# Mutating an antibody Fv against an enamine/imine deaminase

Our starting design was an antibody Fv that sat across a patch made mostly of loops on an enamine/imine deaminase from Actinomycetes. Structures and binding effects alike were computed, not measured, with each outcome judged from a predicted complex and the quality of its interface.

The target sequence: MTVQRAEKIATSPDWYVPYKISQAIKANGLIHVSGQAGIDERGRTVSDEFLAQGRQAFANIRRVLAEAGADLDDVVKVGIFVTDMAANLDKVIALRGEFLSEPYPADTLLEVSALARPDWQIEVEVTALAR

The starting Fv: VH: QVQLVQSGAEVKKPGASVKVSCKASGYTFTSYDIHWVRQAPGQGLEWMGRIKPKHGLTKYAPRLQDRVTMTRDTSTSTVYMELSSLRSEDTAVYYCARQGKSASLDYWGQGTTVTVSS VL: DVVMTQSPLSLPVTLGQPASISCKSSQSDPFLEDGGGLHWFQQRPGQSPRRLIYKLDNRTSGVPDRFSGSGSGTDFTLKISRVEAEDVGVYYCMQNSTVPATFGQGTRLEIK

In silico complex, binder last:
């Protein structure tokens, strides 16, 4: 019998191994997904374009949630971090409409001076209900 | 279309300061960082630092940080690099370069020759 | 600082023949190891540098497909499949994964 309060969730490959973070942790009925950037499974940025990075970030979230038996419909909280709000606010709104649906999750949207890689324009984190 | 136009050549004595300008056009000035890179005669490229024009935030190469200052004027879309306490070793061509969305230096100015001689 | 070491420093090449330039970093981190922080610049005689290849293997618009980049870890390579007269100049690799950004010493390509 294993009594474990927190369970690591990982894809194969796990693109976050080099950075010493878990892709997600499942605990207490919730799945906490680390912020995802527009990177492929080798950790490389997929495009110089904001929307392509945003789509990939959400695709990465969906893939990580699937490892825990969940999907984007289980998301209750979203954090979105961008490096240029003035240029991309309309694109953030479009991304929410593309990947999420009514009732939309609770959300925090911020502009930051930089993300972990110099070419990252958007990073997205979520909290989802476990099932 | 994207252009970076730099101020003209400068001749300075040791101990003086120089301020080089870089005027940007053809893009949204505040959305792209500007880097400064210099090249001594017959030598390679040396990164000096960069400025984020939106906020004025800077990072400098550690070996120059006590002598270099980068500023910007958003109303004229212009970045400035000032190097103080000049030495003969500071004789170089000084380039500004824009950091594109790929995070690499995609457009370069024409260069500004600074000559430091006694 | 991350030291980028290029070899050879001088590269005489016969027109139409291939050329290869090595760039090695003194340190490694995840951003550099996958090539995302590794870029190549060309400086023709009397000109400013221009971006040639960015993020390991992406050609800048207008750069001929005879130029290619590759590598991983600490070892990176720029290749020219068939050297043409217009390729004369100095080639620099650059890393921007760690502050300060650093360039290799440059490789001078000349026609024999």
């Amino acid at each position: 019998m294993t009594v474990q309060r927190a369970e690591k969730i990982a894809t194969s490959p796990d693109w976050y191994v080099p950075y010493k973070i878990s892709q997600a942790i499942k605990a207490n009925g919730l799945i906490h997904v680390s912020g995802q950037a527009g990177i492929d499974e080798r950790g490389r940025t997929v495009s110089d374009e904001f929307l392509a990075q945003g789509r990939q970030a959400f695709a990465n979230i969906r893939r990580v949630l699937a490892e825990a038996g969940a999907d984007l419909d289980d998301v209750v909280k979203v954090g979105i971090f961008v490096t240029d709000m003035a240029a991309n606010l309309d694109k953030v709104i479009a991304l929410r409409g593309e990947f999420l649906s009514e009732p939309y999750p609770a959300d925090t949207l911020l502009e930051v001076s930089a993300l972990a890689r110099p070419d990252w324009q958007i990073e997205v984190e979520v909290t989802a209900l476990a099932r | 279309q994207v252009q970076l136009v730099q101020s003209g050549a400068e001749v300075k004595k040791p101990g003086a300061s120089v301020k080089v300008s870089c005027k940007a056009s053809g893009y949204t000035f505040t959305s792209y960082d500007i880097h400064w890179v210099r090249q001594a005669p017959g030598q390679g490229l040396e990164w000096m630092g960069r400025i984020k024009p939106k906020h004025g935030l800077t990072k400098y190469a550690p070996r120059l940080q006590d002598r270099v200052t980068m500023t910007r004027d958003t109303s004229t879309s212009t970045v400035y690099m000032e190097l103080s306490s000049l030495r003969s070793e500071d004789t170089a061509v000084y380039y500004c370069a824009r950091q594109g969305k790929s995070a690499s230096l995609d457009y370069w100015g024409q260069g500004t020759t600074v000559t430091v001689s006694s | 600082d991350v030291v980028m070491t290029q070899s050879p420093l001088s590269l005489p090449v016969t027109l139409g023949q291939p050329a290869s330039i090595s760039c090695k970093s003194s340190q490694s981190d995840p951003f550099l190891e996958d090539g995302g922080g590794l870029h190549w610049f060309q400086q023709r005689p009397g000109q400013s540098p221009r971006r040639l290849i960015y993020k390991l293997d992406n050609r800048t618009s207008g750069v001929p497909d005879r130029f290619s980049g590759s590598g991983s870890g600490t070892d990176f390579t720029l290749k020219i499949s068939r050297v043409e007269a217009e390729d004369v100049g100095v080639y620099y690799c650059m890393q921007n994964s760690t502050v300060p950004a650093t360039f290799g010493q440059g490789t001078r390509l000349e026609i024999k």

We'll mark binder residues HC for heavy chain and LC for light chain, numbered sequentially along each chain. Residues without a prefix belong to the target.

Much of this interface was charged. LC D34 formed a salt bridge with R117 and lay against R44, while LC D57 paired with R44. LC K55 bridged to D48 and D119 and made a backbone hydrogen bond with R44. HC K54 paired with E111, and HC S31 hydrogen-bonded to D84.

Among these polar contacts, HC A103 rested on P118 and D119. LC P30 lay against the helical residues P18 and Y19, with a backbone hydrogen bond to R117, and LC F31 covered Y19, A116 and R117.

## LC D34I and LC K55G

We begin with LC D34I and LC K55G, which together hurt predicted binding badly. Isoleucine could not replace the aspartate's salt bridge to R117, and glycine had no side chain to offer D48 or D119. The mutant could not be placed reliably on the target. Lost charge pairing was a plausible cause, though neither mutation could be singled out.

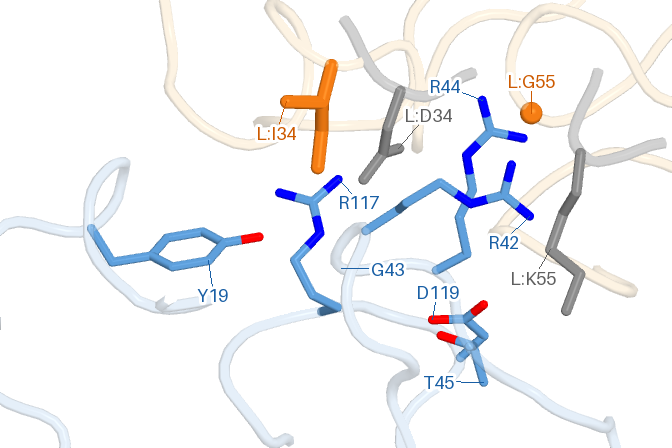
LC D34I and LC K55G near target R44, R117 and D119, with old side chains in gray, new ones in orange and target residues in blue. Each close-up shows one of several predicted models, with close polar atoms joined by dashes; the description keeps to bonds found in a majority of the models.

## HC H55R, HC A103G and LC L32F

With HC H55R, HC A103G and LC L32F, the binder was predicted to bind far less readily than the starting design, and its position was uncertain. HC H55 had only grazed E111, and LC L32 had made no lasting contact. The clearest deletion was the methyl group of HC A103, beside P118 and D119, but either of the bulkier newcomers might also have interfered.

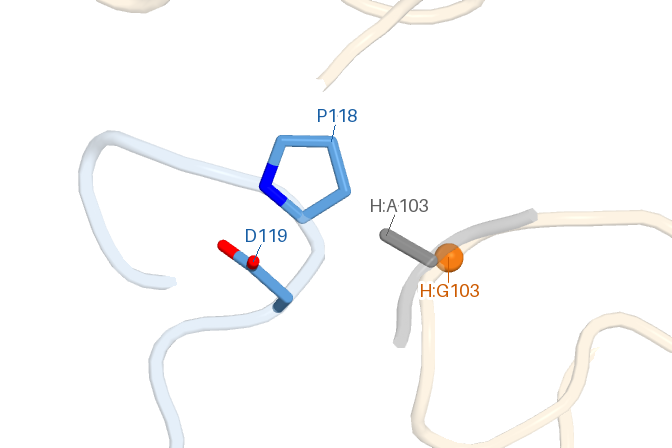
HC A103G beside target P118 and D119.

## HC K54S, HC S102A and LC S97T

For HC K54S, HC S102A and LC S97T, the computed verdict was a large loss, with no dependable pose. Of the original residues, only HC K54 had made a substantial contact, its salt bridge to E111. A short, neutral serine could not reproduce that, making it the natural suspect, though an unproven one.

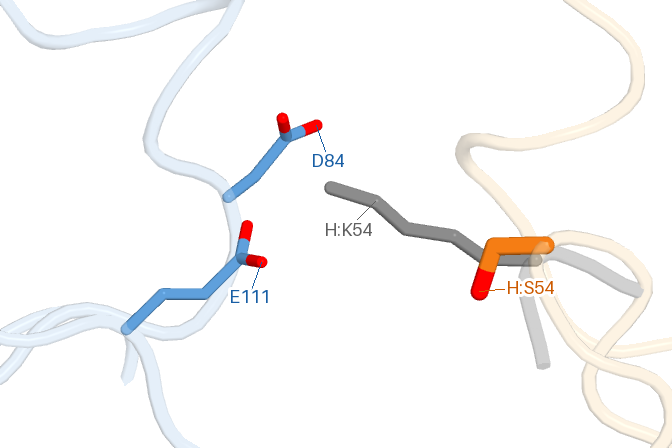
HC K54S, laid onto the earlier design's pose, near target D84 and E111.

## LC G37L

After LC G37L, the binder was expected to bind about as before. The glycine had made no steady contact, whereas leucine reached P118. A nonpolar side chain against a proline ring was reasonable chemistry, but the extra contact brought no clear benefit, so the starting design stayed.

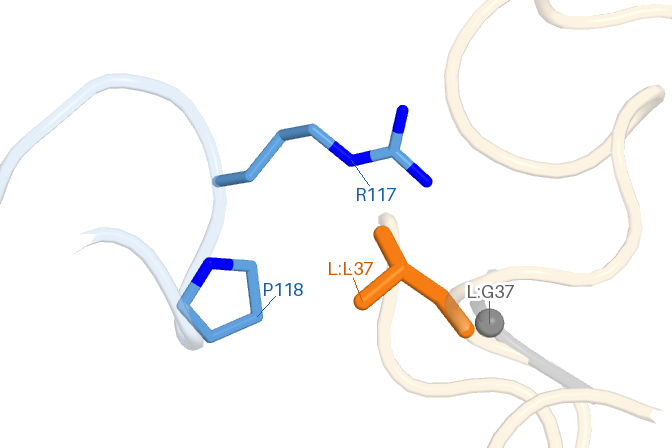
LC G37L beside target R117 and P118.

## LC F31M

According to the prediction, LC F31M bound better than the starting design. Phenylalanine had touched Y19, A116 and R117, while methionine kept R117 and exchanged the others for P118. Perhaps its flexible, unbranched chain followed this target loop more comfortably than a rigid ring. The mutation was carried forward, giving us a new best design so far.

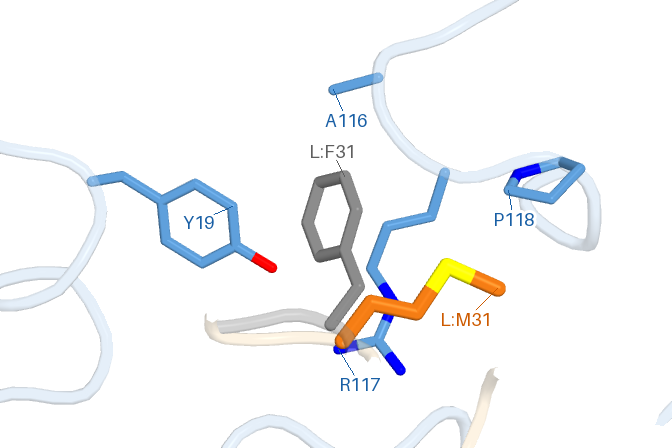
LC F31M among target Y19, A116, R117 and P118.

## LC M31L, LC D34S and LC L56Y

Binding was next modelled for LC M31L, LC D34S and LC L56Y, which hurt it severely and left no trustworthy pose. Serine removed the charge facing R117, leucine put a branch where methionine had met R117 and P118, and tyrosine enlarged a residue that had only brushed R44. Any of these could have contributed.

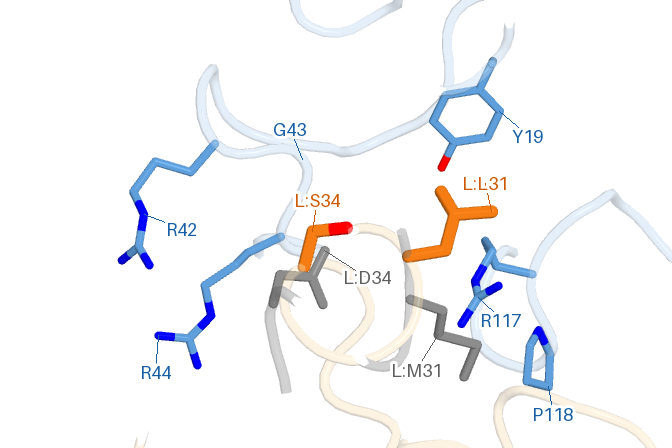
LC D34S and LC M31L near target Y19, R44, R117 and P118.

## HC K54N, LC D34K and LC D57Y

Carrying HC K54N, LC D34K and LC D57Y, the binder was predicted to engage far less readily. Each mutation removed a salt-bridge partner, for E111, R117 and R44 respectively. The new lysine also brought positive charge to a position facing arginines. Poor charge matching was a sensible reading, although there was no reliable pose to confirm it.

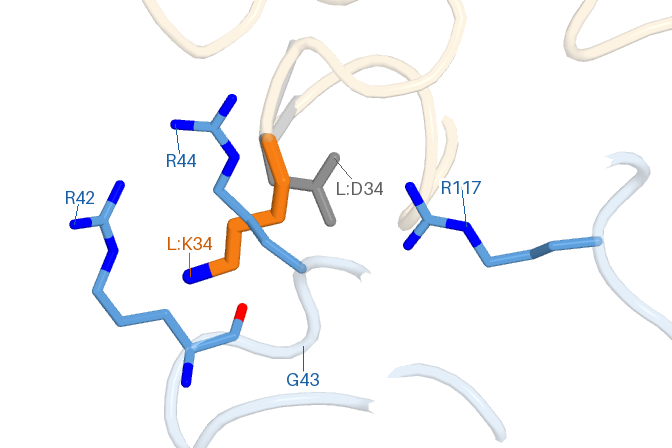
LC D34K, laid onto the earlier design's pose, near target R44 and R117.

## HC S102Y and LC P30I

The computed verdict on HC S102Y with LC P30I was a heavy loss, with no convincing placement on the target. LC P30 had rested on P18 and Y19, and its ring may also have held CDR-L1 in shape. Alternatively, tyrosine may have been too large where HC S102 had skimmed D48 and D119.

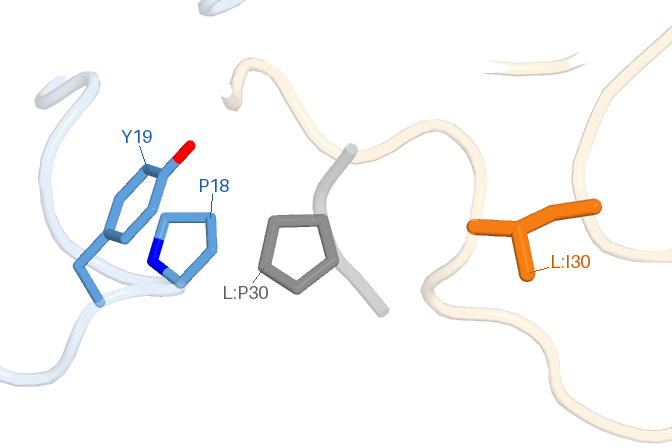
LC P30I, laid onto the earlier design's pose, beside target P18 and Y19.

## HC H55Y and HC G100S

After HC H55Y and HC G100S, the binder was expected to bind more tightly. The histidine had held no steady contact in the best design so far, but tyrosine hydrogen-bonded to E111 and lay against S113, as suited a longer ring with a hydroxyl tip. HC position 100 made no lasting contact before or after. The contacts pointed to tyrosine, although serine might have influenced the shape of CDR-H3. Both mutations were kept, joining LC M31.

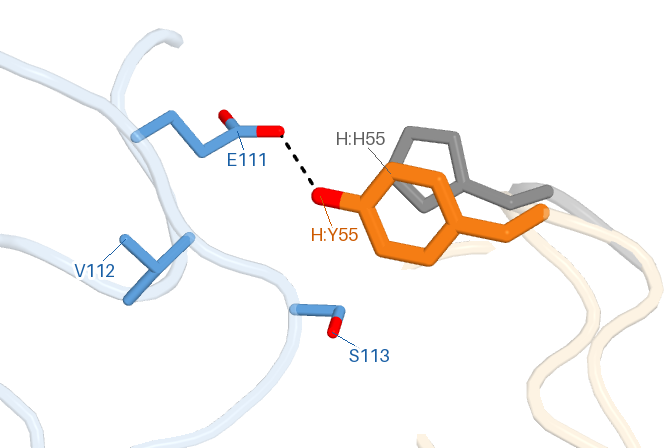
HC H55Y beside target E111, V112 and S113.

## LC M31F

The prediction had the reversion LC M31F binding worse than the best design so far. Phenylalanine recovered Y19 and A116, kept R117 and gave up P118. So the preference for methionine held in a second background, and touching more of the target was no guarantee of a better fit.

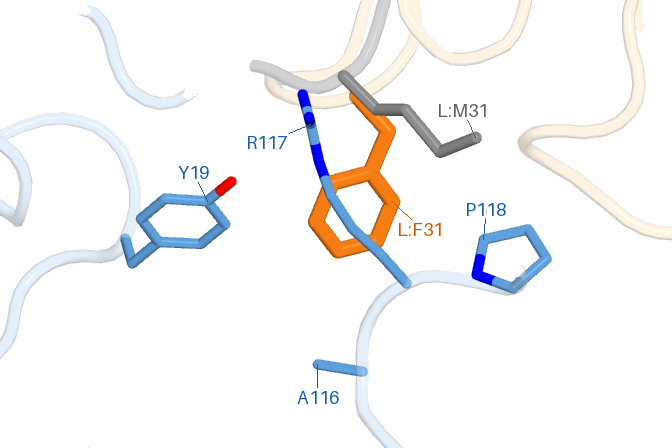
LC M31F among target Y19, A116, R117 and P118.

## HC S102A and LC M31F

Pairing HC S102A with LC M31F hurt predicted binding. Alanine only grazed D48 and D119, just as serine had. Phenylalanine again traded P118 for Y19 and A116, this time adding a backbone hydrogen bond to R117. Since the reversion had lost on its own, it probably explained this result too.

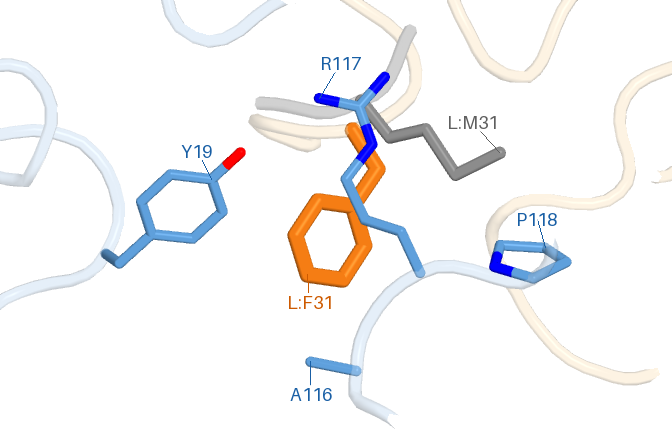
LC M31F with target Y19, A116, R117 and P118.

## HC D33E, LC G37L and LC K55Y

With HC D33E, LC G37L and LC K55Y, the modelled binder bound about as readily as before. Leucine reached P118 and D119. Tyrosine gave up lysine's salt bridges to D48 and D119 but kept the backbone hydrogen bond with R44, lay against T45 and D119, and hydrogen-bonded to D119. HC position 33 made no steady contact either way.

Elsewhere, HC Y55 lost E111 and S113, and LC M31 lost P118. The gains and losses may have cancelled, and this mutant was not carried forward.

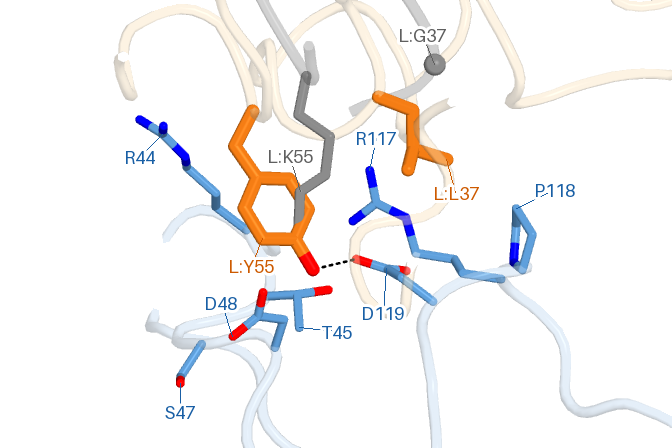
LC K55Y and LC G37L near target R44, T45, D48, P118 and D119.

## HC Y55H and LC D34Q

For HC Y55H with LC D34Q, the predicted verdict was a large loss, and the pose became uncertain. Histidine lacked the hydroxyl that had reached E111, and glutamine lacked the charge that had paired with R117. Earlier designs had sat on the target with that histidine, so suspicion fell more on LC D34Q, though it was not tested alone.

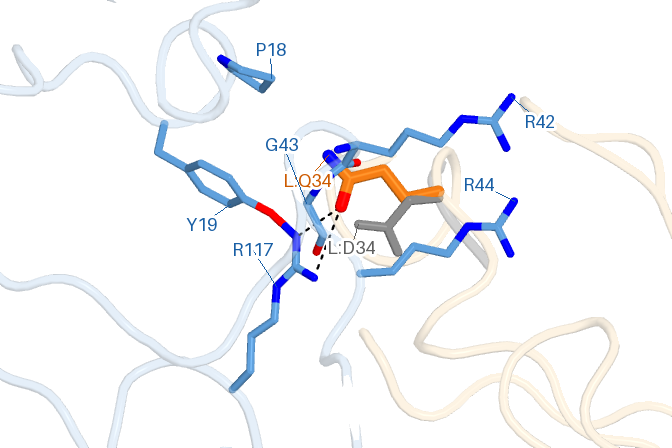
LC D34Q near target Y19, R42, R44 and R117.

## LC N58H

After LC N58H, the binder was expected to bind more loosely. Asparagine had only brushed R44, and histidine made no steady contact. So small a change in contacts did not really explain the loss.

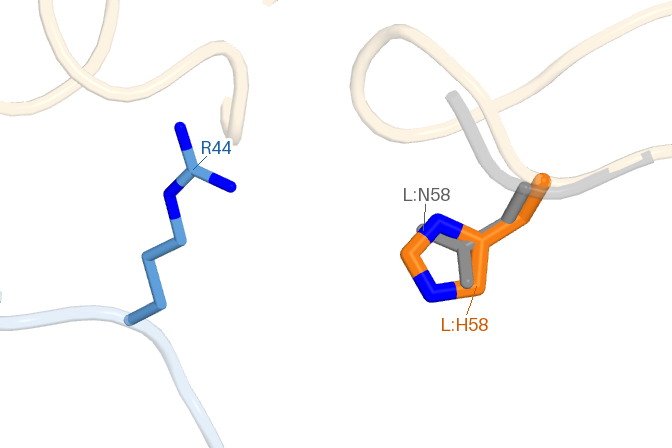
LC N58H near target R44.

## HC S102A, LC G37L and LC K55Y

According to the prediction, the mutant with HC S102A, LC G37L and LC K55Y bound better than the best design so far, and all three mutations were kept. Leucine again met P118 and D119. Tyrosine again replaced the salt bridges with packing on T45 and D119 and a hydrogen bond to D119, while alanine only skimmed D48 and D119. Next door, HC K101 gained contacts with D48 and Q121, although LC M31 lost P118 and LC D34 lost its salt bridge to R117.

Recall that the same light-chain pair had been neutral alongside HC D33E. This time HC Y55 kept its contacts. Alanine may have helped CDR-H3 settle, or HC D33E may have masked a benefit of the pair. The comparison could not separate these readings.

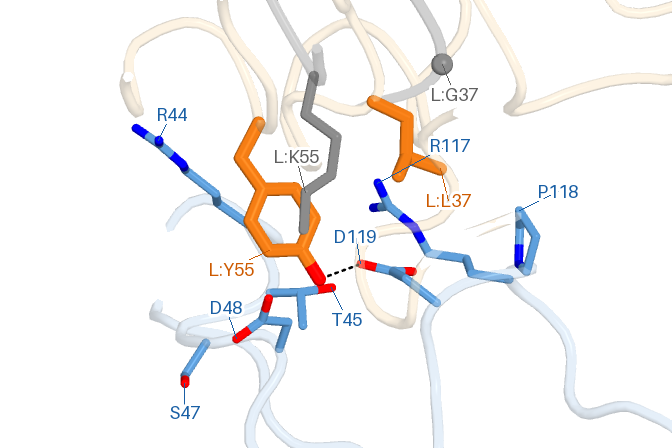
LC K55Y and LC G37L among target R44, T45, D48, P118 and D119.

## HC S31N, LC L37H and LC N58F

Binding was computed for HC S31N, LC L37H and LC N58F, which hurt it greatly. Asparagine preserved the hydrogen bond to D84. Histidine exchanged leucine's packing on P118 and D119 for a hydrogen bond to D119, phenylalanine lost the faint touch on R44, and LC P30 came away from P18. Lost packing may have mattered, but LC N58 had already proved sensitive, so the blame could not be assigned.

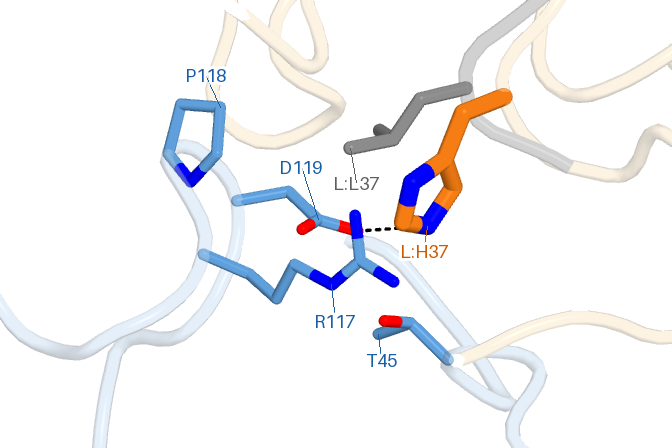
LC L37H near target T45, R117, P118 and D119.

## What this target wanted from a binder

The best design overall carried HC H55Y, HC G100S, HC S102A, LC F31M, LC G37L and LC K55Y. It was predicted to bind far better than the start, with a confidently modelled interface.

Its sequence: VH: QVQLVQSGAEVKKPGASVKVSCKASGYTFTSYDIHWVRQAPGQGLEWMGRIKPKYGLTKYAPRLQDRVTMTRDTSTSTVYMELSSLRSEDTAVYYCARQSKAASLDYWGQGTTVTVSS VL: DVVMTQSPLSLPVTLGQPASISCKSSQSDPMLEDGGLLHWFQQRPGQSPRRLIYYLDNRTSGVPDRFSGSGSGTDFTLKISRVEAEDVGVYYCMQNSTVPATFGQGTRLEIK

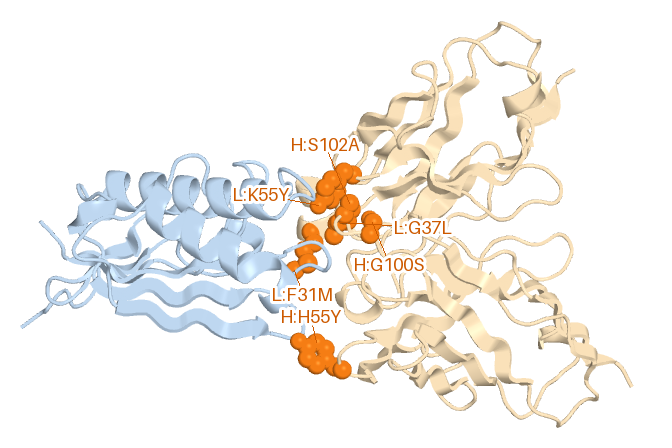
The whole final complex, with the target in pale blue, the binder in pale orange and side chains that differ from the start as orange spheres.

So what did the predictions favor? Along the target loop from R117 to D119, they favored nonpolar packing from a small HC A103, a flexible LC M31 and, in combination with other mutations, LC L37. Methionine over phenylalanine was the one gain isolated by a single mutation. It finished against Y19 and R117, next to LC P30 on P18.

Around that loop, they favored tyrosines that could both pack and hydrogen-bond, LC Y55 at T45 and D119 and HC Y55 at E111 and S113, though each arrived with other mutations. They also favored matched charges, with HC K54 facing E111 and LC D57 facing R44. HC S31 bonding to D84, HC K52 bonding to the S113 backbone, and HC K101 lying against D48 and Q121 completed the interface.

As for what to avoid, every mutant that replaced LC D34 or HC K54 was predicted to be far worse, as were those that replaced LC P30, LC D57 or HC A103. All carried other mutations, and LC D34 ended without its salt bridge, so these were cautions more than rules. The predictions favored keeping those residues, keeping asparagine at LC position 58, and judging each new contact by what happened across the rest of the interface.